Stepwise changes to a minibinder against a ChrR-like cupin domain

The target is a ChrR-like cupin domain-containing protein from Pseudomonadota.

Target sequence: MTKYVMKNEREFKDDSAVGHAIPRAVLYDGMGFQTSVVRMYKGQDLGMHRHDSWVQVFVLSGRLHCSIEDRECGPGDYYCVEPGDEHREIGLEDNTDILLIKALPNIQYQVEPQPV

Starting binder sequence: SRKEEMEELLSTLPEDEQERVIEQAREIIREVVEEAERTGENAYDVFERKLREFEERARREGSFSEQMLRVARALAYYDWNEYYDI

Every structure and binding effect described here is predicted by computation rather than measured.

Variant 1. As far as binding the target goes, R2Y with N81E is predicted to be beneficial. In the binder's first helix, Y2 keeps the arginine's backbone hydrogen bond to target D29 and its packing against L104 and I107, and lies against P105 instead of hydrogen-bonding to it. In the fourth helix, N81 rested on target L104, whereas E81 touches P105 and forms a salt bridge with K102. A ring on a nonpolar patch and an acid beside a lysine are both sensible, so either could be responsible. This variant becomes the parent, the design on which further mutations are made.

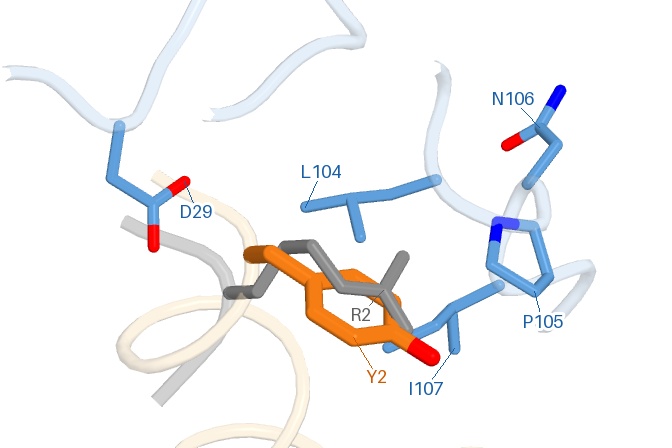
R2Y beside target D29, L104, P105 and I107, with the old side chain gray, the new one orange and target residues blue. Each close-up shows one of several predicted models, with close polar atoms joined by dashes; the text counts only contacts that most of the models share.

Variant 2. R26K with Y83R is probably a neutral change for predicted binding. Binder position 26, in the second helix, touches target A17 either way. Near the end of the fourth helix, Y83 packed against target V18, A21 and L46, while R83 lies along H20 and hydrogen-bonds to its backbone. The new contacts may offset the lost packing. The parent stays.

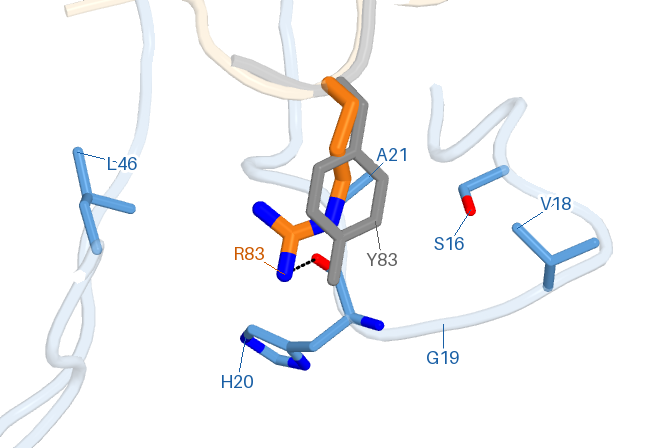
Y83R among target V18, H20, A21 and L46.

Variant 3. The modelled interface after R70I is plausibly as stable as before. R70, in the binder's fourth helix, only grazes target V111, and isoleucine settles against it. The hydrophobic match brings no evident gain, perhaps because the site is peripheral, and is not kept.

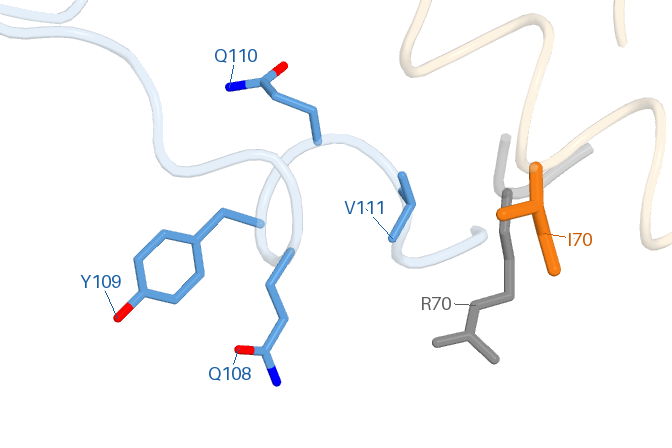
R70I near target Q110 and V111.

Variant 4. When E5P is applied, predicted contact with the target should weaken. E5 leans on target I107 from the binder's first helix, but proline makes no consistent contact. Proline also lacks a backbone amide hydrogen and may distort the helix. The parent keeps E5.

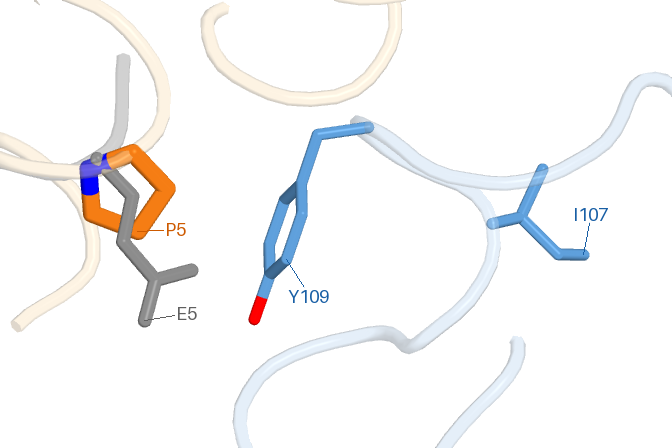
E5P near target I107 and Y109.

Variant 5. M6I leaves predicted binding level with the parent. Methionine and isoleucine both pack against target I107 from the binder's first helix, suggesting that either hydrophobic shape will do. M6 is retained.

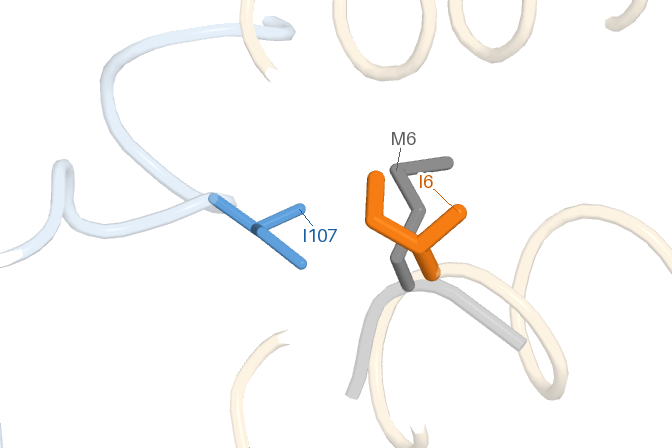
M6I beside target I107.

Variant 6. Bearing Y77D, the binder is expected to bind the target much less strongly. Y77, in the fourth helix, only brushes target D52, yet the variant has no reliable bound arrangement. Aspartate may be repelled by D52, or losing the ring may unsettle the binder itself. The mutation is dropped.

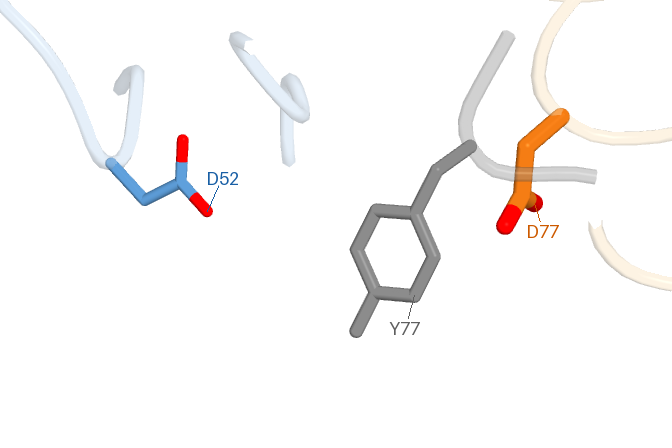
Y77D near target D52.

Variant 7. For binding, E48D with A74K is predicted to be strongly detrimental. Binder E48, in the third helix, hardly reaches target R50, and A74, in the fourth, hardly reaches I107. The variant cannot be placed on the target with confidence, which these faint contacts do not explain. Lysine may crowd the space alanine occupied, or aspartate may weaken its helix. Neither is kept.

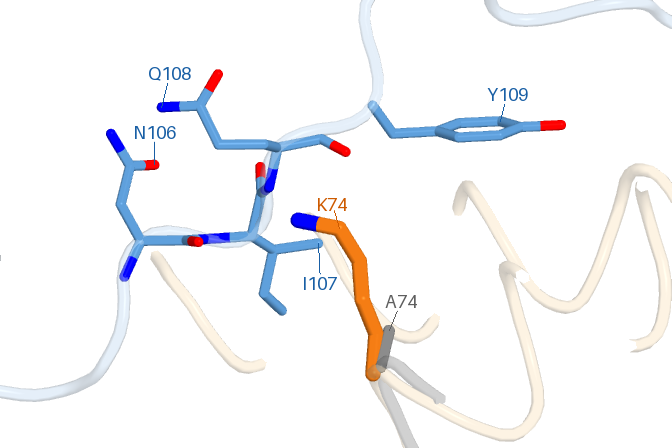
A74K overlaid on the parent's pose, near target N106, I107, Q108 and Y109.

Variant 8. Y83E probably makes a much worse binder, by prediction. The tyrosine packed against target V18, A21 and L46. Glutamate instead hydrogen-bonds to S16 and to the backbone of A17, V18 and H20. The binder shifts, and its Y2 and M6 come away from target I107. The new hydrogen bonds apparently cannot make up for the displacement, so Y83 stays.

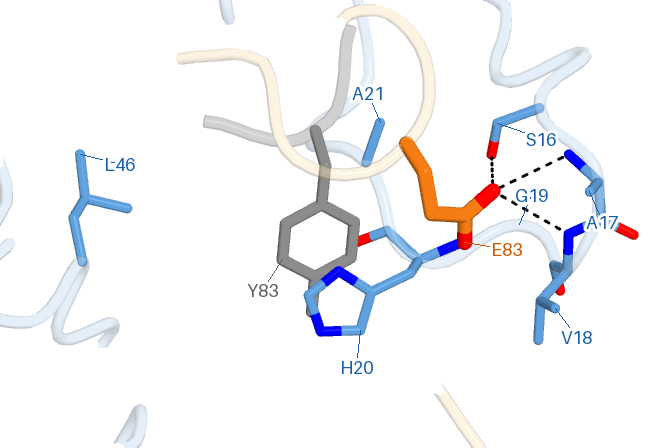
Y83E among target S16, A17, V18, H20, A21 and L46.

Variant 9. After R70H, the predicted interface is about as stable as before. Arginine skims target V111, and histidine skims Y109 and Q110. As with isoleucine, this binder position seems to contribute little, and the parent is unchanged.

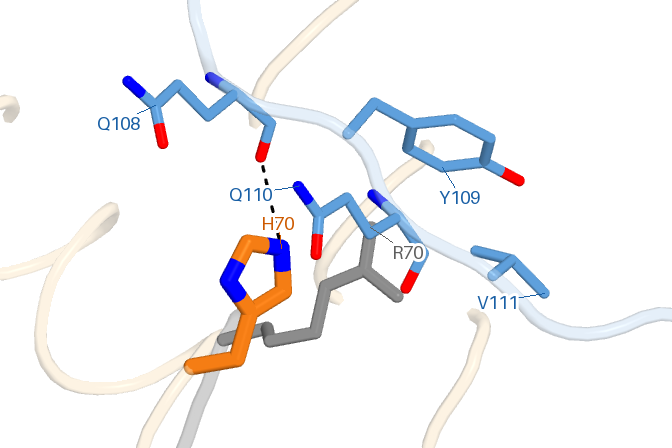
R70H near target Y109, Q110 and V111.

Variant 10. When Y2R and D85G are applied, modelled contact with the target should weaken. Restored R2 still touches target L104 and I107 but lacks the tyrosine's contacts with D29 and P105. In the binder's tail, G85 keeps the backbone hydrogen bond to target K102 but loses the aspartate's salt bridge with R24 and packing on L100. Either loss could matter, as could glycine's flexibility. Both mutations are discarded.

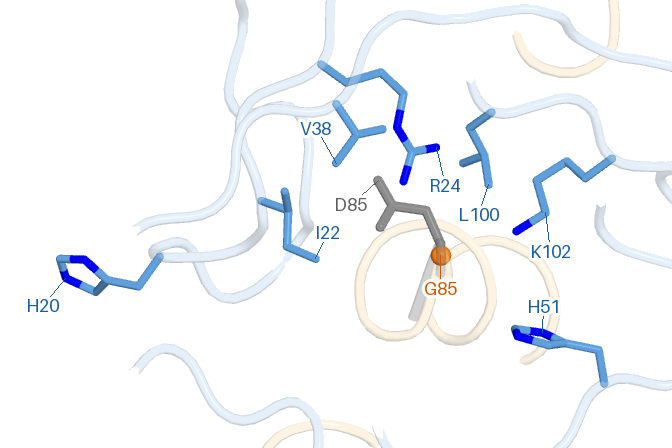
D85G near target R24, L100 and K102.

Variant 11. E48L with D85I raises predicted binding over the parent. Binder position 48 remains barely in reach of target R50. I85 gives up the salt bridge with target R24 and packs against I22, R24, V38 and L100, while keeping the backbone bond to K102. Neighboring binder I86 gains contact with target V38 and I98. Better filling of this largely hydrophobic site is the likelier explanation, although L48 could help by stabilizing its helix. This variant becomes the parent.

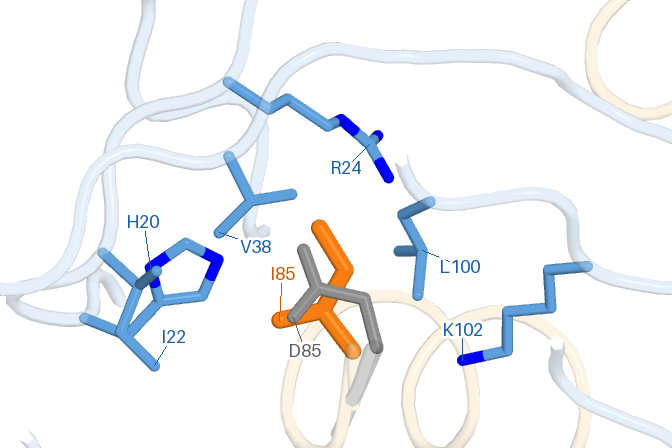
D85I among target I22, R24, V38, L100 and K102.

Variant 12. With Y84D, the binder is predicted to bind far less strongly. Y84, in the tail, packs against target L46 and H49 and makes a backbone hydrogen bond to K102. With aspartate, no dependable binding position emerges. A short, charged side chain presumably cannot replace the ring's packing, and Y84 is retained.

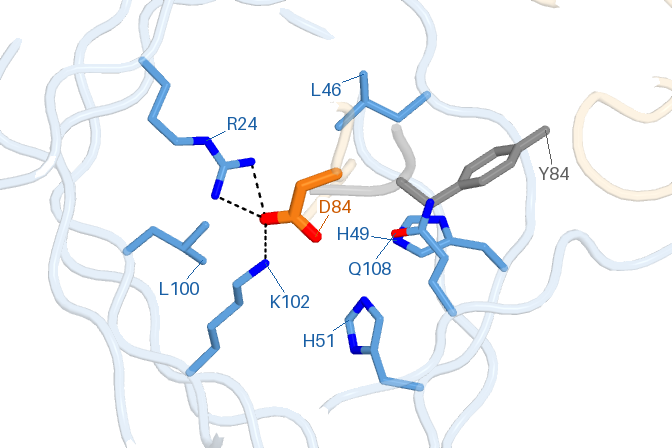
Y84D near target L46, H49 and K102.

Variant 13. R26K with E81P is expected to be strongly detrimental to binding. Binder position 26 moves from target A17 to V18. In this parent, E81 hydrogen-bonds to target H51, packs against K102 and L104, and forms a salt bridge with K102. P81 retains only the backbone bond to K102, and the binder's first two residues lose contacts with target D29. Since R26K was tolerated in variant 2, suspicion falls on proline, which may also distort the fourth helix. Neither is kept.

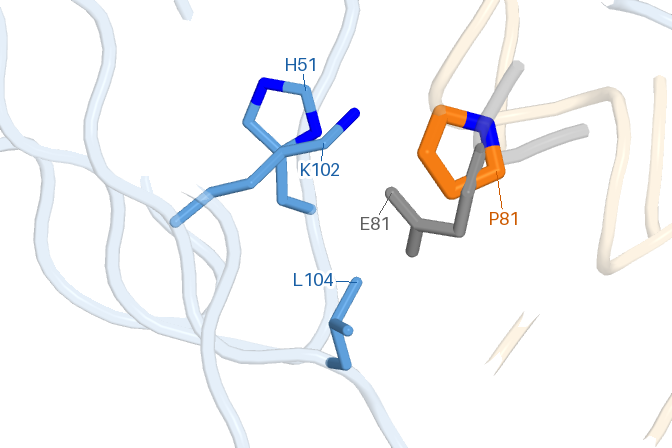
E81P near target H51, K102 and L104.

Variant 14. W80Y probably makes a better binder, according to the prediction. In the fourth helix, W80 packed against target H49, whereas Y80 hydrogen-bonds to the backbone of R50. Binder N42 also gains contact with target R50, and E81 moves from target L104 to P105. A smaller ring tipped with a hydroxyl seems to suit this polar loop. This variant becomes the parent.

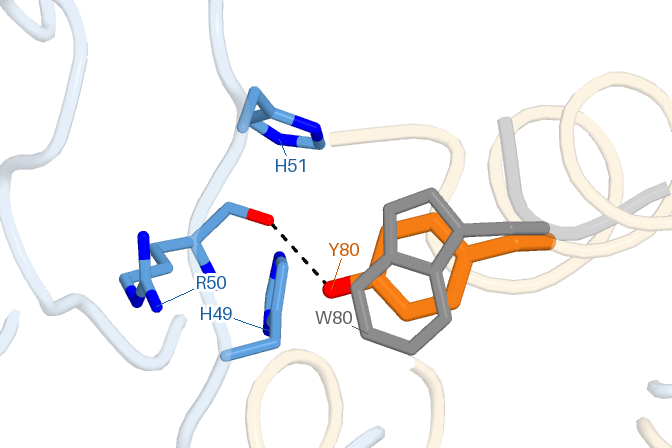
W80Y beside target H49, R50 and H51.

Variant 15. The modelled interface after Y77H with E81D is plausibly as stable as before. Y77 rested on target Q110, while histidine has no lasting contact. D81 keeps its packing and backbone bond with target K102, but loses the salt bridge, the hydrogen bond to H51 and the contact with P105. Those interactions may therefore be less essential than they look. The parent stays.

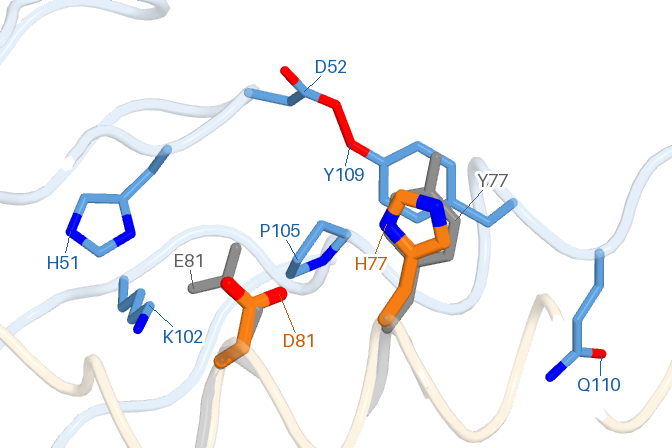
E81D and Y77H near target H51, K102, P105 and Q110.

Variant 16. When L9H and Y83A are applied, predicted contact with the target should weaken sharply. L9, in the binder's first helix, scarcely touches target I107, while Y83 covers S16, V18, H20 and L46. The variant has no convincing bound pose. Alanine would leave that surface uncovered, but histidine could also disturb the binder's own packing. Both are dropped.

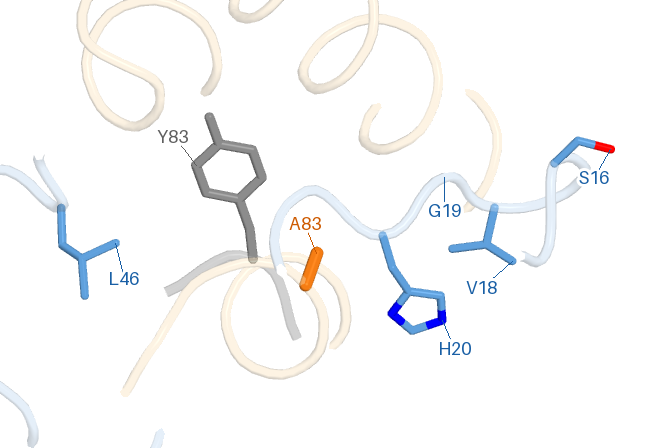
Y83A near target S16, V18, H20 and L46.

The best design is variant 14, carrying R2Y, E48L, W80Y, N81E and D85I. It has a confidently modelled interface and is predicted to bind far better than the starting design.

Final binder sequence: SYKEEMEELLSTLPEDEQERVIEQAREIIREVVEEAERTGENAYDVFLRKLREFEERARREGSFSEQMLRVARALAYYDYEEYYII

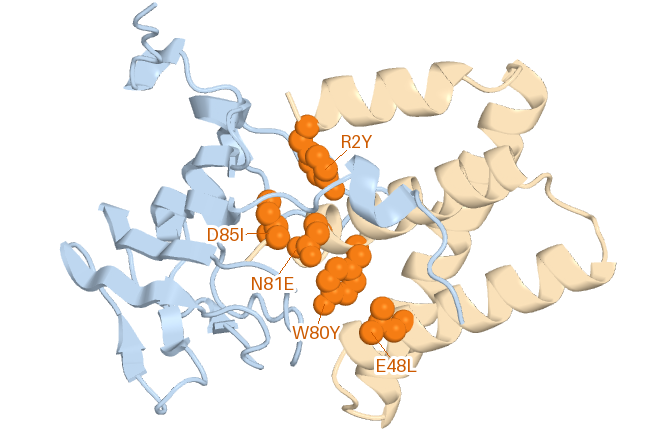
The whole final complex, with the target pale blue, the binder pale orange and side chains that differ from the start shown as orange spheres.

Against this target, the predictions favor an interface carried by binder positions 80 to 86. Tyrosine at 80, the one gain traced to a single mutation, reaches the target's R50 backbone. Position 81 accepts either acid beside target K102. Position 83 seems to need a large side chain, tyrosine or arginine, and 84 favors a ring against target L46 and H49. Isoleucines at 85 and 86 fill the hydrophobic site around target V38, with backbone bonds to K102, H51 and H87.

Binder Y2 and a hydrophobic residue at 6 cover the patch around target I107. Binder N42 to D45 hold the target's M48 to D52 loop, although they, like I86, were never varied. Position 70 is permissive.

The predictions disfavor acids at binder positions 77, 83 and 84, and proline at 5. Proline at 81, alanine at 83, glycine at 85, histidine at 9, aspartate at 48 and lysine at 74 also warrant caution, though each appeared only alongside another mutation.